# Substitutions in a nanobody against a cupin domain protein

A tyrosine on one strand of the target lay where three residues of the starting nanobody's CDR3 loop converged, in a site rich in lysine and arginine. The target was a cupin type-2 domain-containing protein from unclassified Candidatus Omnitrophota. All structures and binding outcomes described here were predicted by a model, not measured.

Target sequence: MARVVTRSYRRPGKLLPQSARHFKGRSIRLPAGEAVEWHSTRRREEVILIFRGSVSLEVRDGDGRIHATRLTDGRLAFITPQVWHRVVNRSRRQAHYLYITA

Starting nanobody (VHH) sequence: QVQLVESGGGLVQAGGSLRLSCAASESTDDDYYMGWFRQAPGPEREFVATISWSGEYTYYRNSVKGRFTISRDNAKNTVYLQMNNMKPEDTAVYYCAATDDSHVLSAQFYDYWGQGTQVTVSS

Computed backbone of the complex, before any changes:
């Protein structure tokens, strides 16, 4: 049984082995002008980390209003359960980020 | 490893109905969605419908809403797509897919895929 499993977070795709019981996550390459569209992680908490470029994290509050936060390289966002959000690359360069939920 | 097997494709007249089935080789846990994508001539598989394991959450592509219904029978590990009032633009290869990710509307987040079943709607 492996006690430590490693993987490059820079390579797009699943970050955690299939044997992980609680954590889920992916590394995302997000082309200029594109978005990972609206969703909620339902019962799960989420962290999003930008490791190249910049994105707009858009969050819908209880009143249906949209709040946008710019996240750049080196920034991490924490998102509570049930929160509807999307990640938009409004820049002219591709962006890279990862997320992990639990 | 989950294997997905589609069935029920075929030829149907415009306005007709067809029901697709997708059997999973083993039970998925509560976090999984199973759904349908389709590919007409062109590079991209387009989202059609998806359903959570509990059945509590369903999502549909707007152009099929009201015509298509997704459902599941967890005792059989099977998901169904009932397609009514079919149109020529519904012609495609339909793929069953599964994910435990919450980004359920985009093919890139689905990890398990069936082989596809051809659906052809004649005018």
């Amino acid at each position: 049984m492996a006690r430590v499993v490693t993987r490059s977070y820079r390579r797009p795709g699943k970050l955690l082995p299939q044997s992980a019981r609680h954590f889920k996550g992916r590394s995302i390459r997000l082309p200029a002008g594109e978005a990972v569209e609206w969703h909620s992680t339902r019962r799960r908490e989420e962290v999003i980390l930008i490791f190249r470029g910049s994105v707009s994290l858009e969050v819908r509050d209880g009143d249906g209003r949209i709040h946008a936060t710019r996240l750049t390289d080196g920034r991490l966002a924490f998102i509570t359960p049930q929160v509807w959000h999307r990640v938009v690359n409004r820049s002219r360069r591709q962006a890279h980020y990862l997320y992990i939920t639990a | 490893q989950v294997q997905l097997v589609e069935s029920g494709g075929g030829l149907v007249q415009a306005g007709g109905s067809l029901r697709l089935s997708c059997a999973a080789s083993e039970s998925t846990d509560d976090d999984y969605y199973m759904g349908w994508f389709r590919q007409a001539p062109g590079p991209e598989r387009e989202f059609v419908a998806t359903i959570s394991w509990s059945g509590e959450y369903t999502y549909y592509r707007n152009s099929v809403k009201g015509r298509f219904t997704i459902s599941r029978d967890n005792a059989k590990n099977t998901v169904y797509l009932q397609m009514n009032n079919m149109k020529p633009e519904d012609t495609a290869v339909y793929y069953c897919a599964a994910t435990d990710d919450s980004h359920v509307l985009s093919a890139q987040f689905y990890d398990y895929w069936g082989q596809g079943t051809q659906v052809t709607v004649s005018s």

Residues are numbered sequentially along each chain, not by an antibody scheme. Substitutions are always in the nanobody. Each design was built on and compared with the reference, the best design up to that point.

1. Glu56Gln + Phe109Glu. Glu56 in CDR2 had no lasting contact, while Phe109 in CDR3 lay against target Arg26, Ile28, Val36 and Tyr99 and made a backbone hydrogen bond with Arg26. Predicted affinity fell sharply. No reliable binding pose emerged. A carboxylate probably suited this largely nonpolar patch poorly, although the two substitutions were not separated.

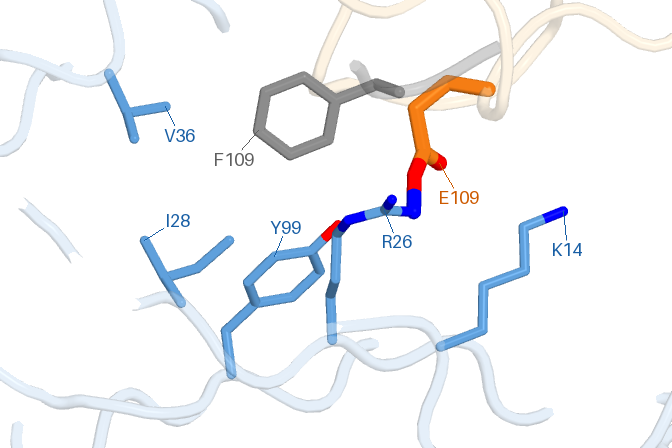
Phe109Glu near target Arg26, Ile28, Val36 and Tyr99, with the old side chain gray, the new one orange and target residues blue. Throughout, dashed lines are the polar contacts of just the one model drawn; a bond that most other predictions lack is treated as absent in the text.

2. Asp101Trp + Ser102Leu. In CDR3, Asp101 formed a salt bridge with target Arg26 and a hydrogen bond with Tyr99, and Ser102 hydrogen-bonded to target His39. This design was predicted to bind far more weakly. It could not be placed with confidence, plausibly because two bulky hydrophobic groups had replaced small polar partners.

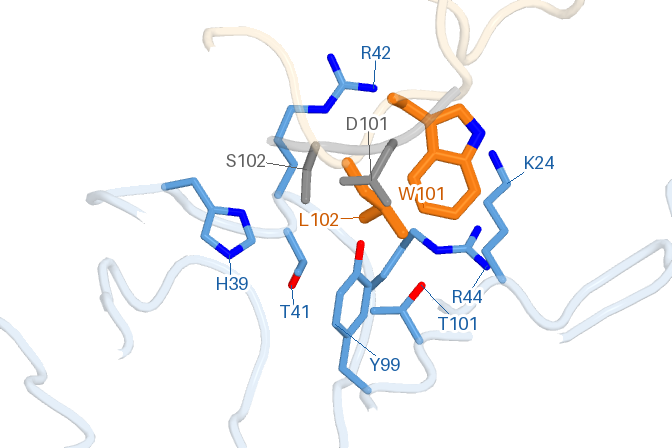
Asp101Trp + Ser102Leu, overlaid on the reference pose near target His39, Arg42 and Tyr99.

3. Tyr33Phe + Ser52Gly + Phe109Leu. Tyr33 in CDR1 hydrogen-bonded to target Arg42, which Ser52 in CDR2 grazed, and Phe109 covered the patch around target Ile28. A large decrease in predicted affinity followed. The pose was uncertain, and the missing hydroxyl, a looser CDR2 or the lost aromatic ring could each have contributed.

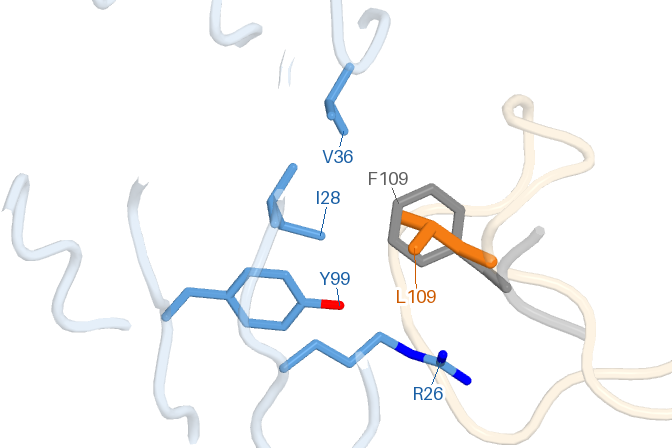
Phe109Leu beside target Arg26, Ile28, Val36 and Tyr99.

4. Asp30Glu + Ser102Asp + His103Arg. Asp30 in CDR1 had no regular partner, and Ser102 bonded to target His39. His103 in CDR3 rested on target Val36, His39 and Tyr99, hydrogen-bonding to the last two. Predicted affinity increased, and this design became the reference. Asp102 now lay against target Ser40 and Thr41 and formed a salt bridge with Arg42, which the binder's Glu30 brushed. Arg103 kept the histidine's packing and added a salt bridge to target Glu46. Elsewhere, binder Asp31 gained a backbone hydrogen bond with Arg42 and binder Tyr59 met target Trp84, while some contacts with target Lys14, Gln18 and Lys24 disappeared. The two new charge pairs were the likeliest source of the gain.

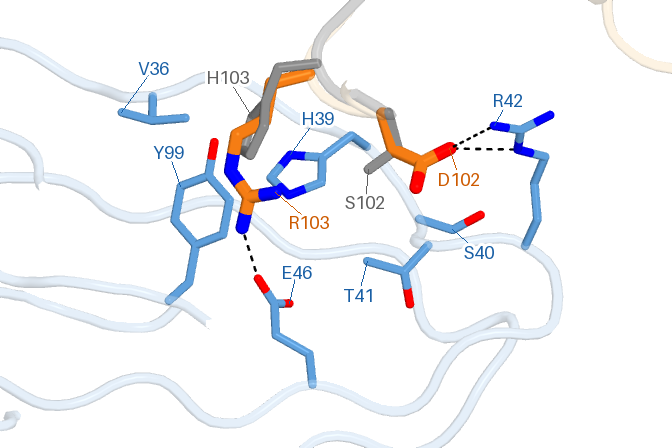
His103Arg + Ser102Asp among target His39, Ser40, Thr41, Arg42 and Glu46.

5. Asp31Tyr + Arg103Tyr. Asp31 in CDR1 paired with target Lys24 and made the backbone bond with Arg42, while Arg103 paired with target Glu46. Predicted affinity dropped steeply. There was no dependable pose to inspect, but neutral rings could not preserve either salt bridge, which may explain the loss.

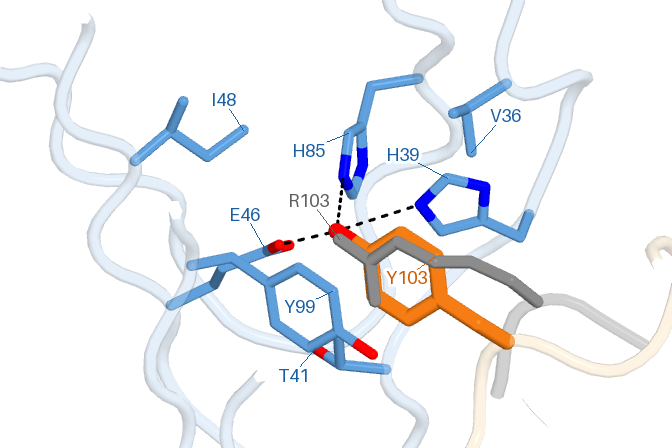
Arg103Tyr with target Val36, His39, Glu46, His85 and Tyr99.

6. Asp100Pro + Arg103Lys + Phe109Tyr. Asp100 in CDR3 bridged target Lys14 and Lys24, Arg103 reached target Glu46, and Phe109 touched target Arg26, Ile28 and Val36. Much weaker binding was predicted. Lys103 reproduced the arginine's contacts and Tyr109 still met Arg26 and Ile28, but Pro100 only skimmed target Lys24 and Arg42. Removing an acid while constraining the loop backbone was a plausible cause.

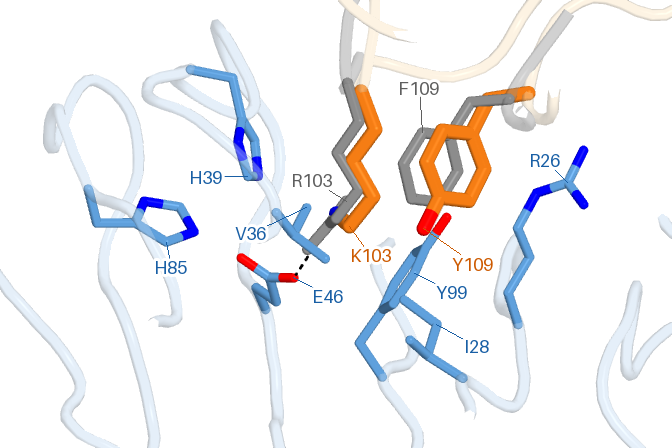
Arg103Lys + Phe109Tyr facing target Arg26, Ile28, His39 and Glu46.

7. Leu105Arg + Ser106Gly. In CDR3, Leu105 lightly touched target Trp38, and Ser106 had no persistent contact. The design was predicted to bind more tightly, and both substitutions were carried into the new reference. Arg105 only grazed target Glu37 and Trp38, Gly106 had no partner, and binder Asp100 regained packing against target Lys24. These contacts hardly explained the increase, though attraction to Glu37 or an easier loop turn might have helped.

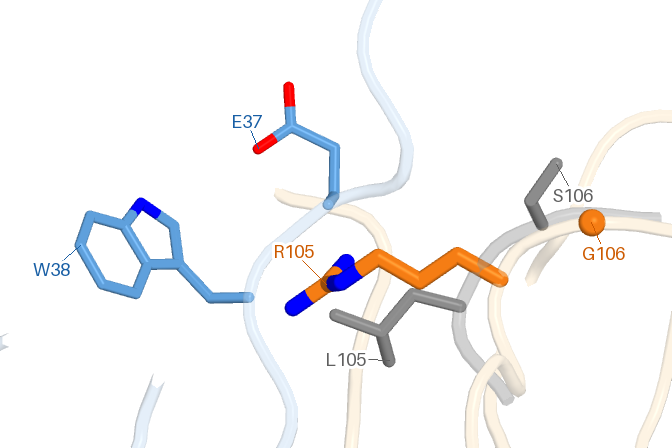
Leu105Arg + Ser106Gly next to target Glu37 and Trp38.

8. Asp100Pro + Asp102Glu + Phe109Tyr. The two aspartates paired with target Lys24 and Arg42 respectively, and Phe109 rested on target Arg26 and Ile28. Predicted affinity decreased greatly. Glu102 kept the salt bridge, Tyr109 kept the packing, and binder Arg105 settled against target Glu37. Pro100, however, lost the bridge to Lys24, again making proline the main suspect.

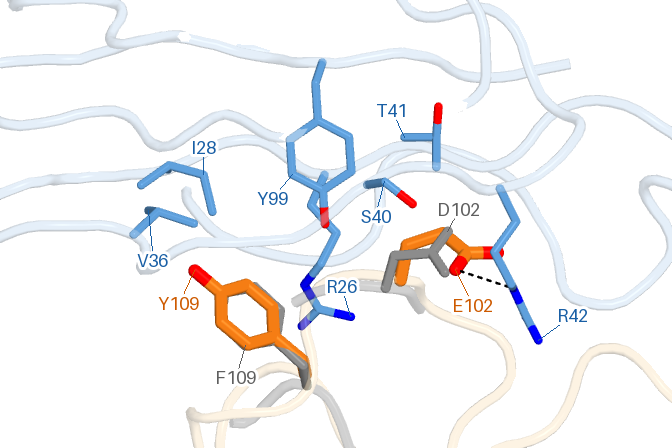
Asp102Glu + Phe109Tyr with target Arg26, Ile28, Ser40, Thr41 and Arg42.

9. Thr58Ile + Ala107Pro + Phe109Tyr. Neither Thr58 in CDR2 nor Ala107 in CDR3 engaged the target consistently, whereas Phe109 contacted its Arg26 and Ile28. Predicted affinity was essentially unchanged, so the reference stayed. Tyr109 packed as phenylalanine had, and the other two remained without partners. CDR3 apparently could accommodate proline at this noncontacting position.

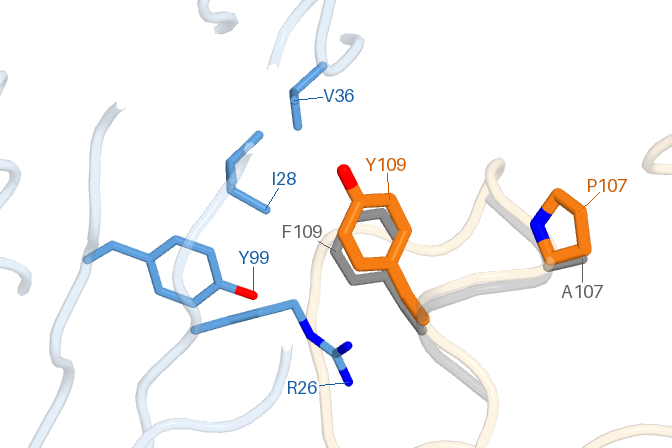
Phe109Tyr + Ala107Pro shown with target Arg26, Ile28, Val36 and Tyr99.

10. Thr58Ile + Phe109Tyr. Of the two original residues, only Phe109 held contacts, with target Arg26 and Ile28. Predicted affinity stayed about level. Tyr109 preserved both, although binder Asp111 lost its salt bridge to Arg26. The added hydroxyl seemed tolerable, suggesting that other substitutions drove the losses in designs 6 and 8.

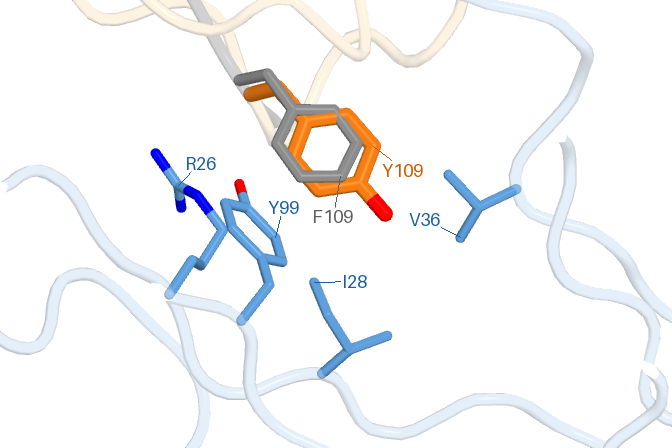
Phe109Tyr against target Arg26 and Ile28.

11. Glu56Asp + Thr58Ile + Phe109Tyr. Both CDR2 residues lacked stable contacts, while Phe109 sat on target Arg26 and Ile28. No appreciable change in affinity was predicted. The new residues repeated that pattern, so shortening an unpaired acid probably mattered little.

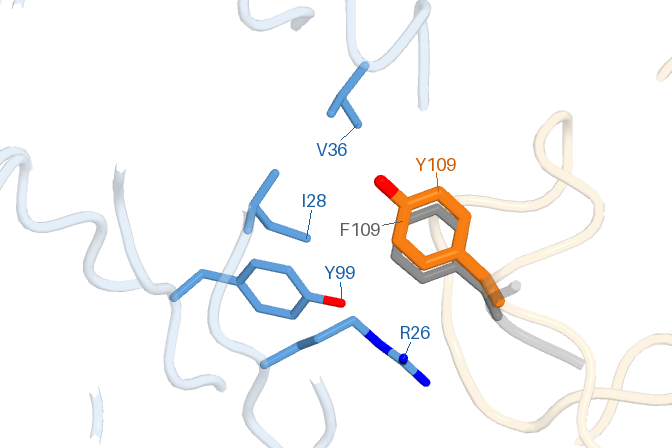
Phe109Tyr with target Arg26, Ile28, Val36 and Tyr99.

12. Tyr59Leu + Asp102Leu + Asp111Trp. Tyr59 in CDR2 leaned on target Trp84, Asp102 paired with target Arg42, and Asp111 in CDR3 bridged target Lys14 and Arg26. Predicted affinity fell far below that of the reference. The complex had no well-defined arrangement, perhaps because two acids facing basic residues had become hydrophobic.

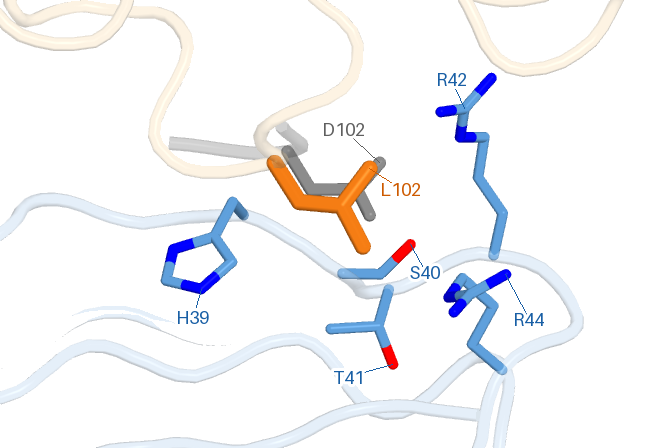
Asp102Leu, overlaid on the reference pose near target Ser40, Thr41 and Arg42.

13. Asp101Leu + Asp111Tyr. Both aspartates formed salt bridges with target Arg26. Asp101 also engaged target Tyr99, and Asp111 target Lys14. This pair was predicted to bind much more weakly. No trustworthy pose was found, and depriving Arg26 of both acidic partners was a likely reason.

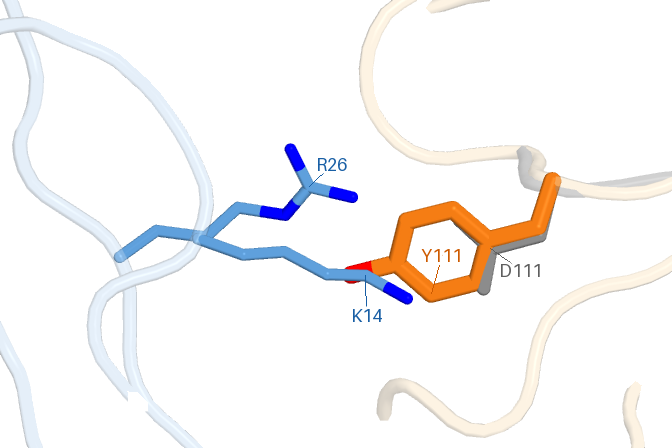
Asp111Tyr, overlaid on the reference pose beside target Lys14 and Arg26.

14. Trp53Tyr + Thr58Ile + Phe109Tyr. Trp53 in CDR2, like Thr58, made no sustained contact, and Phe109 met target Arg26 and Ile28. Predicted affinity held roughly steady. Only Tyr109 engaged the target, through the same two residues, suggesting that the large ring at position 53 was dispensable.

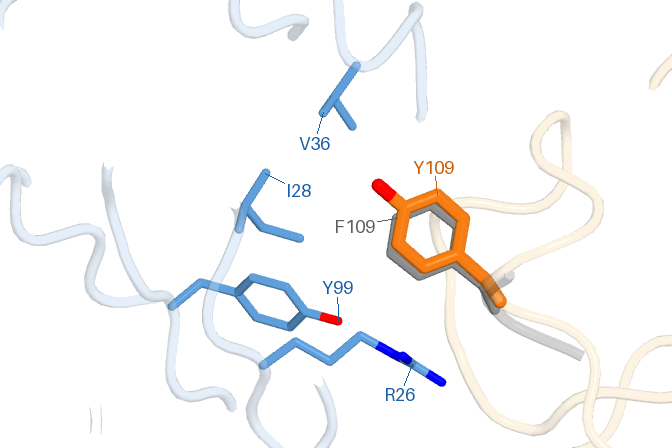
Phe109Tyr alongside target Arg26, Ile28 and Val36.

15. Thr58Ile + Asp102Ser. Thr58 had no partner, while Asp102 touched target Ser40 and Thr41 and paired with Arg42. Predicted affinity decreased. Ser102 hydrogen-bonded to target His39 and the Ser40 backbone, and binder Phe109 gained contact with target Tyr99. However, Arg42 lost its salt bridge, its backbone bond with binder Asp31 and its packing with binder Tyr33. Since Thr58Ile had appeared in several neutral designs, the missing charge at 102 was probably responsible.

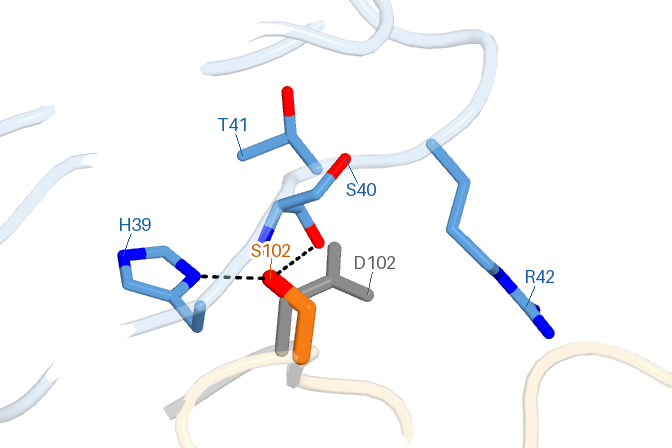
Asp102Ser beside target His39, Ser40, Thr41 and Arg42.

16. Arg103Val + Phe109Gln. Arg103 lay across target Val36, His39 and Tyr99 and paired with Glu46, while Phe109 covered target Arg26 and Ile28. The design was predicted to bind more weakly. Val103 retained the packing without the salt bridge, and Gln109 met Arg26, with a backbone hydrogen bond, but gave up Ile28. Either loss could have mattered.

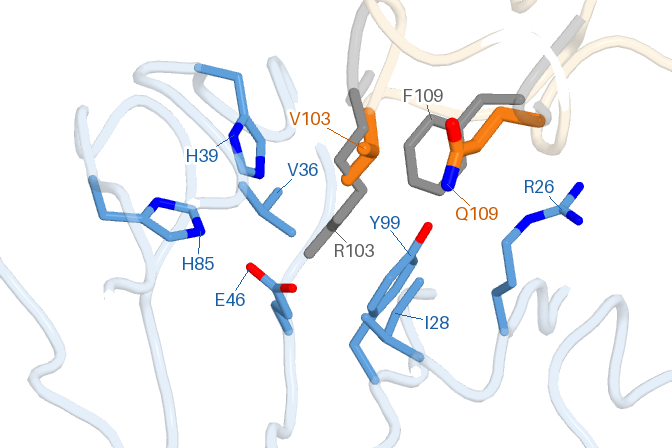
Arg103Val + Phe109Gln among target Arg26, Ile28, His39, Glu46 and Tyr99.

17. Asp31Gln + Tyr33Trp + Tyr59Asn. Asp31 paired with target Lys24, and the tyrosines rested on target Arg42 and Trp84 respectively. Predicted affinity fell. Trp33 still lay against Arg42, but Gln31 traded the salt bridge for a hydrogen bond and packing, and Asn59 scarcely reached Trp84. A new bridge from binder Asp100 to target Lys14 apparently did not offset the lost charge and aromatic contact.

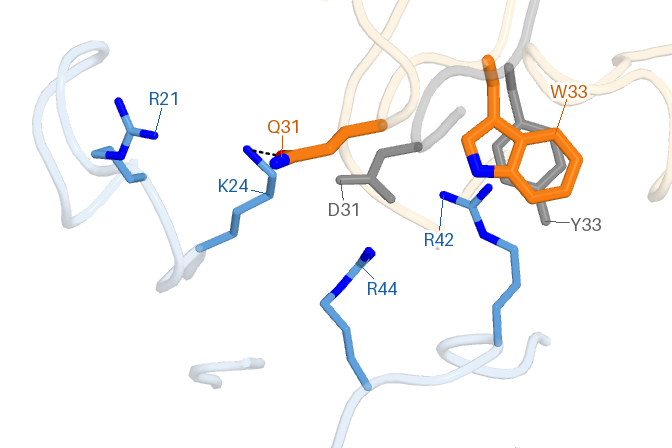
Asp31Gln + Tyr33Trp near target Lys24, Arg42 and Arg44.

The best overall was design 7, carrying Asp30Glu + Ser102Asp + His103Arg + Leu105Arg + Ser106Gly. It was predicted to bind far more tightly than the starting nanobody, and its interface was modelled with moderate confidence.

Final sequence: QVQLVESGGGLVQAGGSLRLSCAASESTDEDYYMGWFRQAPGPEREFVATISWSGEYTYYRNSVKGRFTISRDNAKNTVYLQMNNMKPEDTAVYYCAATDDDRVRGAQFYDYWGQGTQVTVSS

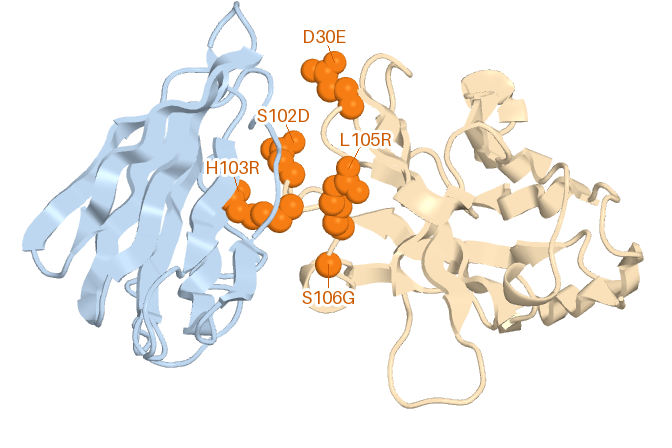
The whole final complex, with the target pale blue, the nanobody pale orange and side chains that differ from the start as orange spheres.

The predictions favored an acidic binder surface matched to the target's basic residues: Asp31 and Asp100 against Lys24, Asp101 and Asp111 against Arg26, Asp111 also against Lys14, and Asp102 against Arg42. The evidence was most direct for Asp102, though no substitution was tested alone. At binder position 103, they favored arginine, long enough to lie across target Val36, His39 and Tyr99 and pair with Glu46.

Aromatic binder residues completed the favored interface, with phenylalanine or tyrosine at 109 over target Arg26 and Ile28, Tyr33 and Tyr57 on target Arg42, and Tyr59 on target Trp84. The binder's Arg105 and Gly106 helped as a pair, for unclear reasons, while positions 53, 56, 58 and 107 tolerated some variation without benefit. The predictions argued against hydrophobic replacements for the interface acids, proline at 100, an uncharged residue at 103 and removal of the ring at 109.